The target is a sporulation protein from Macrococcus, with this sequence: MFKNLLSSIGFDDVAVDTRINQQTYHPDDTIEGLIELKGNVNHIEYIEVQLIERTENQDDTSDFSTFDTVLNKVHLTPETGQDIHFQLDEKRDIQSIDNQFFIMTHVSISNSIDAYDEDEIFFSQS

The starting design was a helical minibinder of 75 residues: SRERDELLAEIARFMQARYGSLDRDSLRELVADDPERFRGYLARLARVYDRKDREVMALYYSFKPVYEEWLAANQ

Backbone model:
């Protein structure tokens, strides 16, 4: 019942699965991956992949405990019937390698709520 | 979880009744019309957030940037 309710108000059944080539990187590594799309892909306008650094929000009065910074991103055009390759180059200003990092895949969908996939990664100096 | 299911049903029924859709324009209308309700939904989405839950993830990341835009404009 609840799943069908979301679809009735504009939630398209587009699934995105991003597969990253490593889980741990050196801070200067290129990050590569593949994006698999399923469902009604004809309504996809664009795809954006972002590298996010998440830090603690020091404002005790805030409803939200974390703050996200986009370190790098790429804009992609959907391709018919094939996984989409991406690269995030090494141009990034990491605040601290001990923070939380993840790859956010954003799929922009016309006349619908957008689709997202989140993959945690780590940085190590060794 | 029961909290997750109740929240999703509440958001869907409310957005259907009030706006007829869950698109970004409807979310922008909600945050302008009733920012306390919007903030409440976003906080509850954050509490039940699970990166393996596609529906919660889609709602969370649809609400969050709309709220951040509104905060920047209304601070």
């Amino acid at each position: 019942m609840f799943k069908n309710l979301l679809s009735s108000i504009g939630f398209d059944d587009v699934a995105v699965d991003t597969r990253i080539n490593q889980q741990t990187y050196h801070p200067d590594d290129t990050i590569e991956g593949l994006i698999e799309l399923k469902g009604n892909v004809n309504h996809i306008e664009y795809i954006e992949v972002q590298l996010i650094e998440r830090t603690e929000n020091q404002d005790d009065t805030s409803d939200f405990s974390t703050f996200d910074t986009v370190l790098n991103k790429v804009h992609l055009t959907p391709e018919t019937g094939q996984d989409i390759h991406f690269q995030l180059d090494e141009k990034r200003d990491i605040q601290s390698i001990d923070n939380q990092f993840f790859i956010m895949t954003h799929v922009s969908i016309s006349n619908s709520i957008d689709a997202y996939d989140e993959d945690e990664i780590f940085f190590s100096q060794s | 979880s029961r909290e997750r299911d109740e929240l999703l049903a509440e958001i869907a029924r409310f957005m259907q009744a009030r706006y007829g859709s869950l698109d970004r324009d409807s979310l922008r209308e909600l945050v302008a019309d009733d920012p306390e309700r919007f903030r409440g939904y976003l906080a509850r989405l954050a509490r039940v957030y699970d990166r393996k839950d596609r529906e919660v993830m889609a709602l969370y990341y649809s609400f969050k940037p709309v709220y951040e835009e509104w905060l920047a404009a209304n601070q």

Every structure and outcome we will discuss came from computation, and none from an experiment.

Let us begin with the site. The binder's first helix lay against F2, L5 and I9 on a target helix. Its fourth helix covered the target's L6, F11, M104, I113 and Y116, a largely hydrophobic surface bordered by the charged R54, D68, D114 and E118. A target loop carrying D63 and F64 met the binder's third and fourth helices. Each candidate made one change to the running best, which at first was the starting design.

## Candidate 1: L42F

In the binder's third helix, L42 rested against the target's F64. With phenylalanine there, predicted binding was unchanged, and the starting design stayed. The new ring also met F64, so one hydrophobic group apparently served as well as the other in this setting.

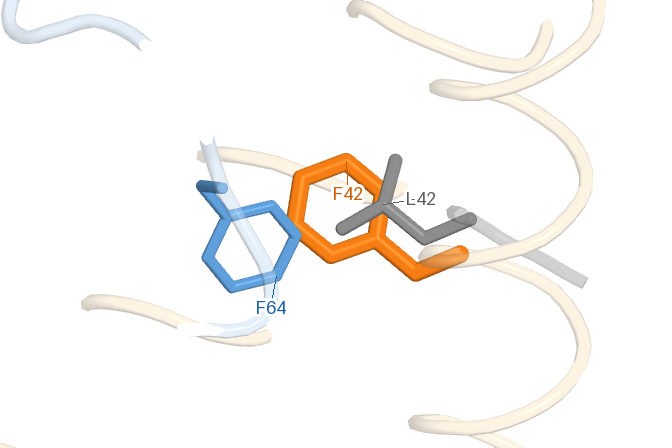
L42F is shown beside the target's F64, with the old side chain in gray, the new one in orange and the target in blue. In every panel, a dashed line is a polar contact in that particular model; the description keeps to bonds found in a majority of the models.

## Candidate 2: A43S

Next door, the binder's A43 just grazed the target's F64. Serine made no real difference to predicted binding and was not kept. It had no consistent partner on the target, which suggests that its hydroxyl had little to do here.

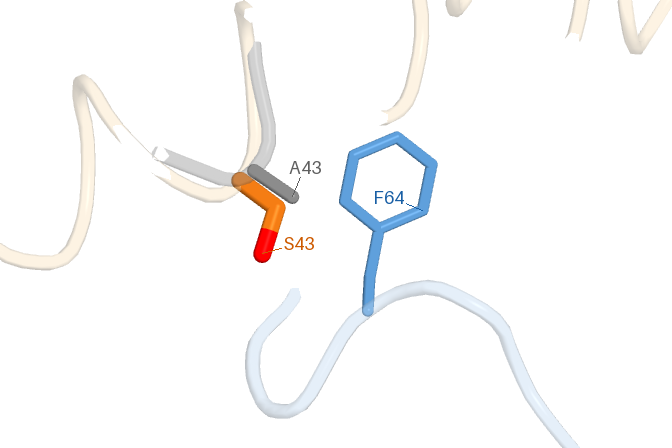
A43S is shown with the target's F64.

## Candidate 3: S21F

S21, in a binder loop, brushed the target's I9. Swapping it for phenylalanine left predicted binding unchanged, so serine remained. The ring lay against the target's I9, N111 and S112, and the binder's E55 gained hydrogen bonds to the target backbone. However, the binder's Y61 lost its backbone hydrogen bond with the target's Y116, and such shifts may have cancelled out.

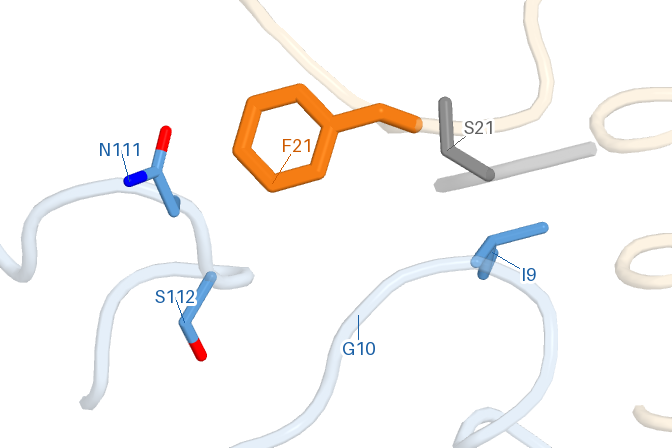
S21F is shown with the target's I9, G10, N111 and S112.

## Candidate 4: R51K

Another binder loop residue, R51, lightly touched the target's E118 and E120. Predicted binding held level with lysine, and the change was set aside. K51 leaned on E118 without forming a salt bridge, so exchanging one positive side chain for another probably altered little.

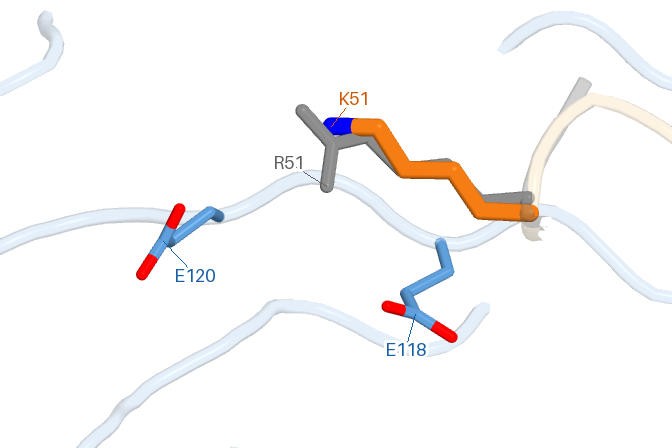
R51K appears with the target's E118 and E120.

## Candidate 5: A12W

On the binder's first helix, A12 sat against the target's L5. The much larger tryptophan brought neither a predicted gain nor a loss, and alanine stayed. W12 reached the target's L6 and I9, while the binder's A9 came away from the target's F2. The bulk seems to have redistributed the hydrophobic contact without improving it.

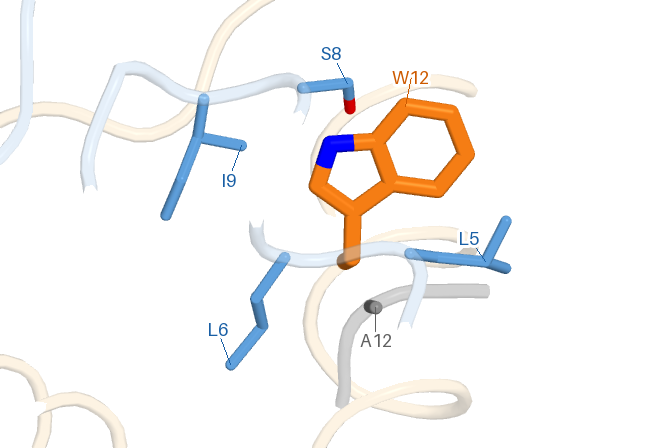
A12W is shown with the target's L5, L6, S8 and I9.

## Candidate 6: L8G

The binder's L8 made only glancing contact with the target's L6. When it became glycine, predicted binding was unchanged, and the starting design remained the running best. G8 skimmed the target's F2 and L6. Losing the whole side chain at no evident cost suggests that this leucine contributed little to the interface.

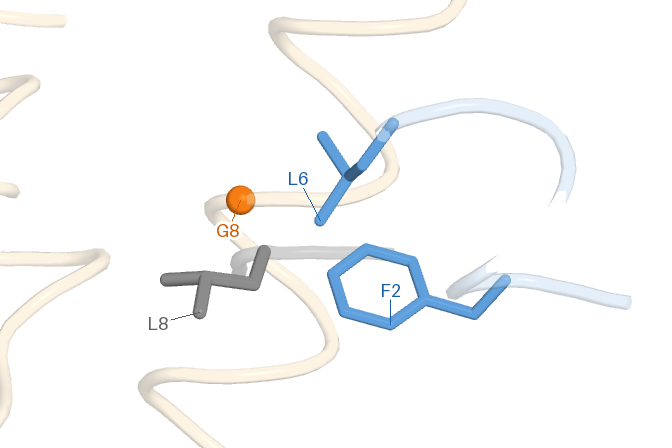
L8G appears with the target's F2 and L6.

## Candidate 7: D23N

D23, in the loop before the binder's second helix, had no stable contact with the target. Asparagine improved predicted binding, and this became the running best. N23 settled against the target's S112, although the binder's K64 lost its salt bridge to the target's D68. One plausible reason for the gain is that a neutral amide suited the neighbourhood of the target's acidic D114 better than a negative charge did.

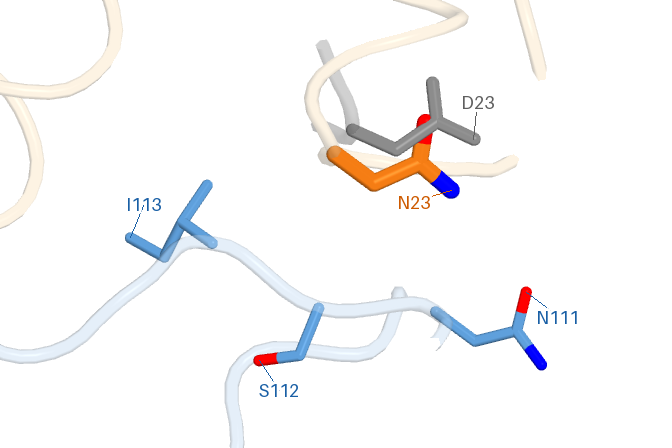
D23N is shown with the target's N111, S112 and I113.

## Candidate 8: Y61R

Now consider Y61 on the binder's fourth helix, which hydrogen-bonded to the target's R54 and lay against its M104 and Y116. Arginine reduced predicted binding, so tyrosine stayed. R61 still touched M104 and Y116 and formed salt bridges with the target's D68 and E118, but it also brought a positive charge close to the target's R54. That repulsion, along with the missing aromatic ring, probably outweighed the new bridges.

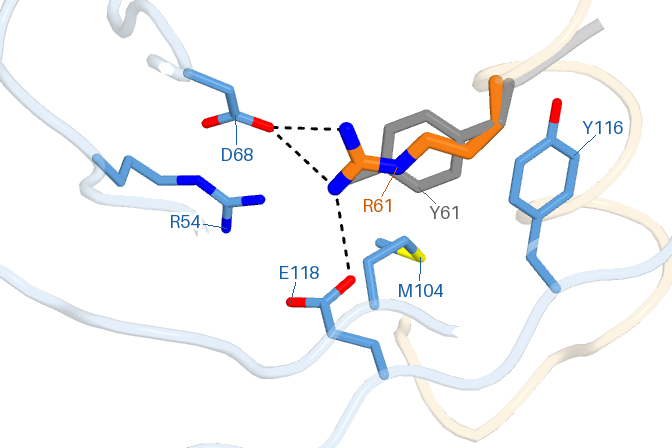
Y61R is shown among the target's R54, D68, M104, Y116 and E118.

## Candidate 9: R24K

On the binder's second helix, R24 formed a salt bridge with the target's D114. Lysine gave a predicted gain and joined D23N in the running best. K24 kept the bridge, nestled against D114 and added a hydrogen bond to the backbone of the target's I109. Its compact charged tip may have fitted this spot better than the broad, flat end of arginine.

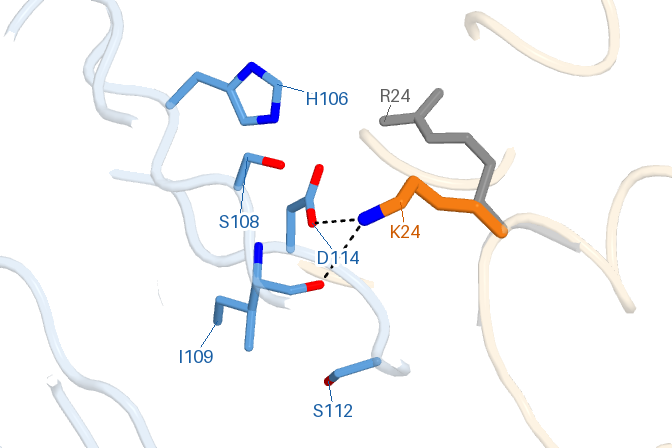
R24K appears with the target's H106, S108, I109, S112 and D114.

## Candidate 10: R51I

By now the binder's R51 rested on the target's E118. With isoleucine in its place, predicted binding was unchanged, and arginine was retained. I51 touched the target's F102 as well as E118. Since both lysine and isoleucine had matched arginine, charge at this position appeared to matter little.

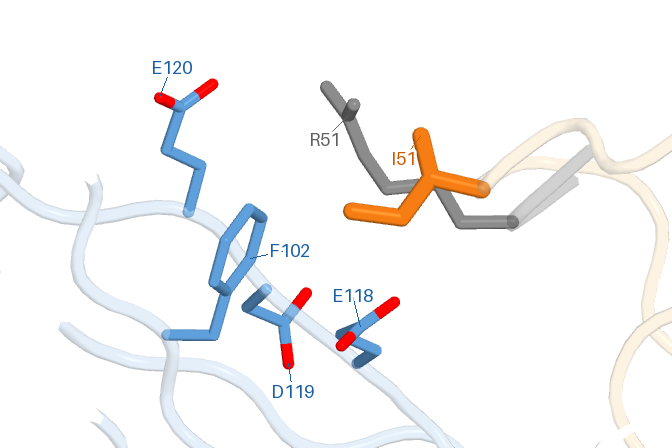
R51I is shown with the target's F102, E118, D119 and E120.

## Candidate 11: L42F

The binder's L42, still against the target's F64, was changed to phenylalanine again, now in a design carrying D23N and R24K. Predicted binding improved, and F42 was carried forward. The ring met F64, while farther away the binder's D5 and L8 replaced A12 against the target's L5. Pairing aromatic rings may have helped, but the contacts do not explain why the same change was neutral earlier. Its value seems to have depended on the rest of the design.

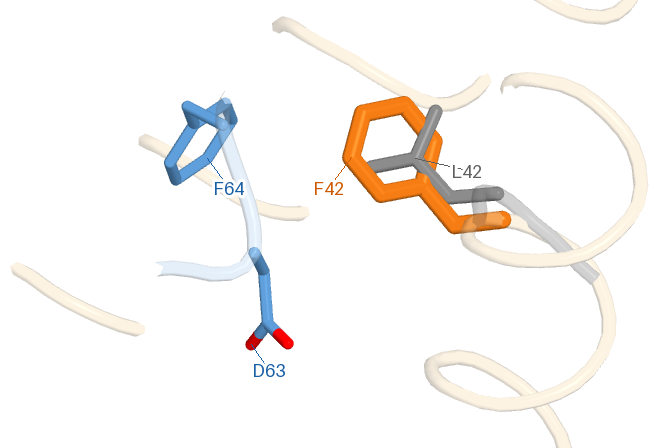
L42F appears with the target's D63 and F64.

## Candidate 12: F42Y

Changing the binder's F42 to tyrosine added a hydroxyl to the ring that lay on the target's F64. The result was a large predicted loss, and phenylalanine stayed. Y42 kept only a faint contact with F64, and the binder's K64 lost touch with that residue. The polar hydroxyl probably could not be accommodated without disturbing the hydrophobic packing.

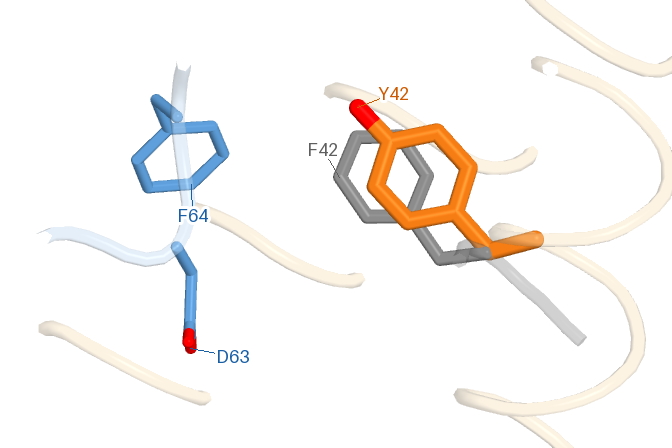
F42Y is shown with the target's D63 and F64.

## Candidate 13: S62Q

On the binder's fourth helix, S62 touched the target's I113 and hydrogen-bonded to the backbone of its D114. Glutamine sharply reduced predicted binding and was dropped. Q62 hardly engaged either residue, and the binder's N23 came away from the target's S112. Although both side chains are polar, glutamine was likely too long to make the bond that serine made at close range.

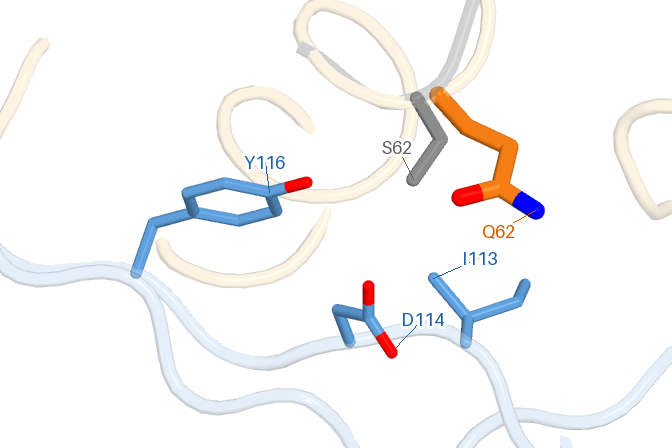
S62Q appears with the target's I113, D114 and Y116.

## Candidate 14: M57N

The binder's M57 stretched along the target's Y116, D117 and E118. A predicted loss followed its change to asparagine, so methionine remained. N57 reached only Y116. A shorter, more polar side chain presumably could not cover this strand as flexible methionine had.

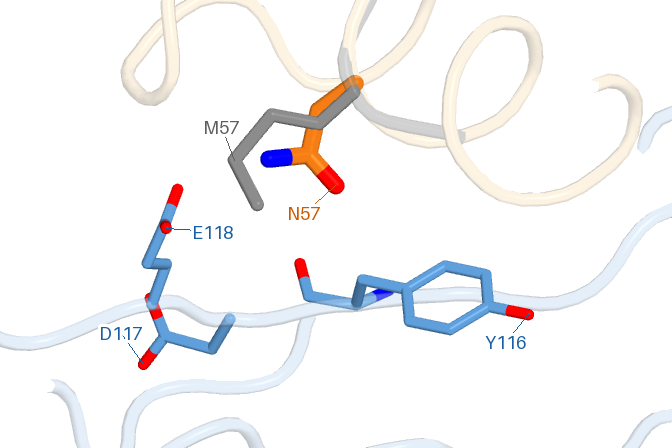
M57N is shown with the target's Y116, D117 and E118.

## Candidate 15: A58I

The binder's A58 was tucked against the target's F11 and I113. With isoleucine, predicted binding was greatly reduced, and the change was discarded. I58 kept those partners and added the target's Y116, but contacts shifted elsewhere, and the binder's K24 no longer nestled against the target's D114. The branched side chain may have wedged the surfaces apart, even though its chemistry matched the surroundings.

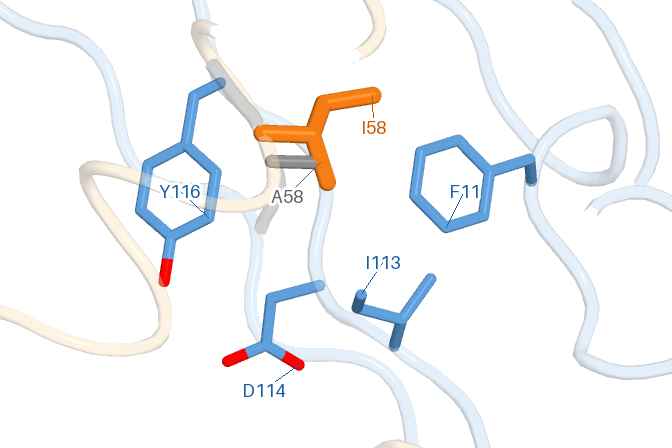
A58I appears with the target's F11, I113, D114 and Y116.

## Candidate 16: A58S

The same alanine, against the target's F11 and I113, was next changed to serine. Predicted binding was unchanged, and the running best kept alanine. S58 held on to F11 and traded the I113 contact for a hydrogen bond to the backbone of the target's D114. Taken with the isoleucine result, this suggests that small size mattered more here than polarity.

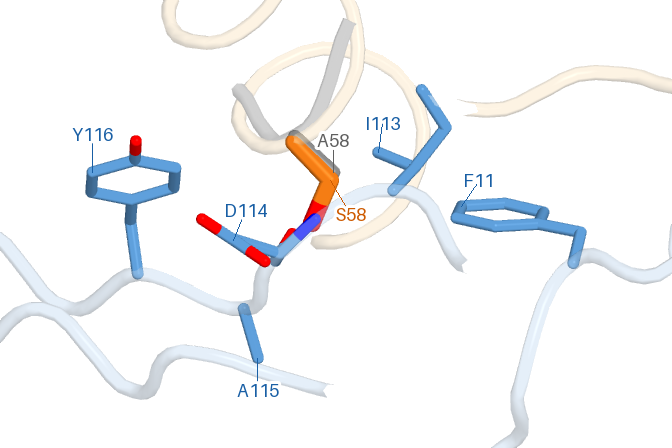
A58S is shown with the target's F11, I113, D114, A115 and Y116.

## Candidate 17: P65L

P65 sat within the binder's fourth helix and had no lasting contact with the target. Leucine produced a predicted gain and entered the running best. L65 only brushed the target's D114 and Y116, but the binder's K24 gained a salt bridge to the target's E45 and a hydrogen bond to its S108, while some other contacts lapsed. Proline interrupts a helix's backbone hydrogen bonding, so replacing it may have helped indirectly, by altering how the binder sat.

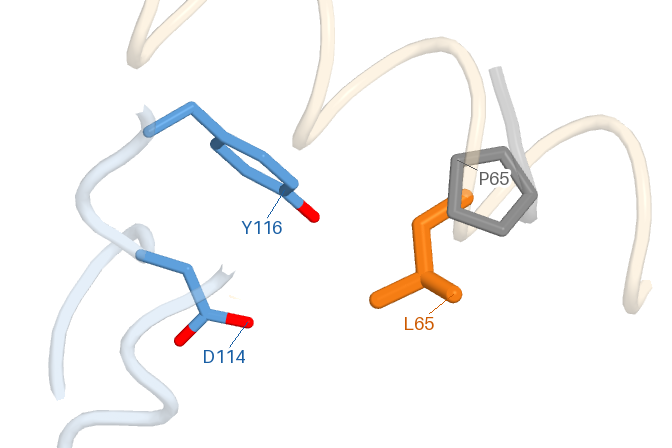
P65L appears with the target's D114 and Y116.

## Candidate 18: F42L

Here the binder's F42, lying on the target's F64, was returned to leucine. Predicted binding was reduced, so phenylalanine stayed. L42 still met F64, but salt bridges disappeared between the binder's R39 and the target's D63, and between the binder's R54 and the target's D13. In this later design, the larger ring may have supported the fit across the wider interface.

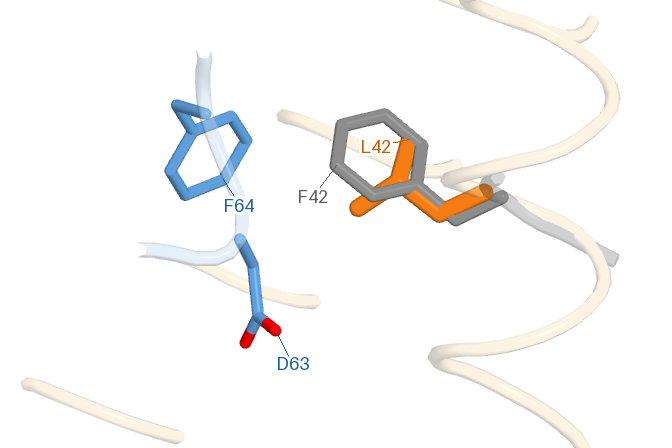
F42L is shown with the target's D63 and F64.

## Candidate 19: L59I

On the binder's fourth helix, L59 leaned against the target's I113. Isoleucine left predicted binding unchanged and was not adopted. I59 made the same contact, suggesting that either hydrophobic shape could serve.

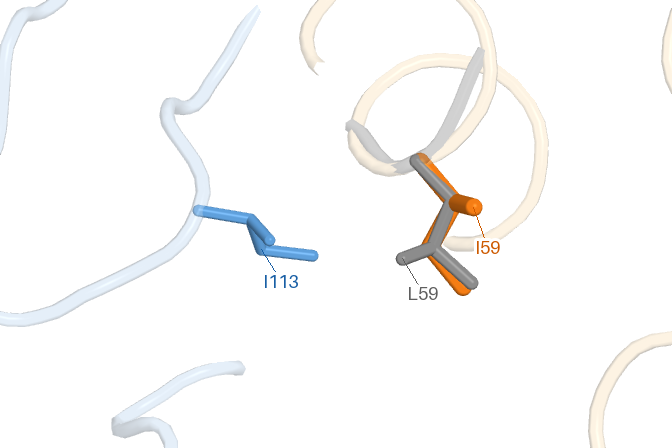
L59I appears with the target's I113.

## The overall best

Candidate 17 was the overall best. It carried D23N, R24K, L42F and P65L, which together gave a large predicted gain over the starting design.

Its sequence was: SRERDELLAEIARFMQARYGSLNKDSLRELVADDPERFRGYFARLARVYDRKDREVMALYYSFKLVYEEWLAANQ

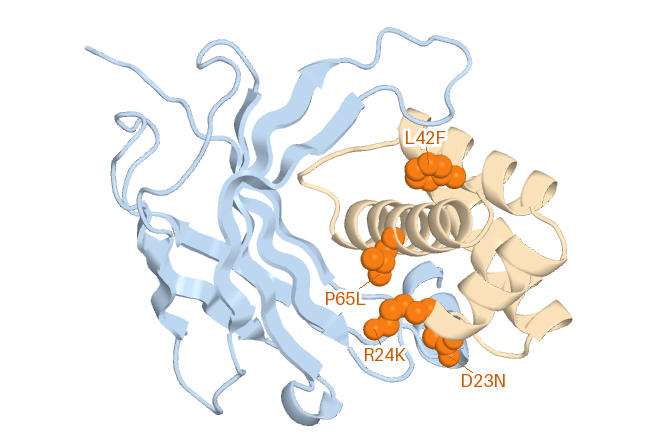
The whole final complex is shown with the target in pale blue, the binder in pale orange and the side chains that differ from the start as orange spheres.

So what did this target want from a binder? The predictions favored a close-fitting fourth helix over the target's F11, I113 and Y116. On the binder, that meant a small residue at 58, serine at 62 to reach the target backbone, and leucine or isoleucine at 59. It also meant a long methionine at 57, tyrosine at 61 for both packing and hydrogen bonding, and leucine in place of proline at 65.

Beyond that helix, the predictions favored neutral asparagine at binder position 23 and lysine at 24, facing the target's acidic D114 and E45. Once those were present, phenylalanine was preferred at 42, against the target's F64. Binder positions 8, 12, 21, 43 and 51 were indifferent to the changes tried.

The predictions argued against bulk at binder positions 58 and 62, a hydroxyl on the ring at 42, a short polar residue at 57, and a positive charge at 61, beside the target's R54.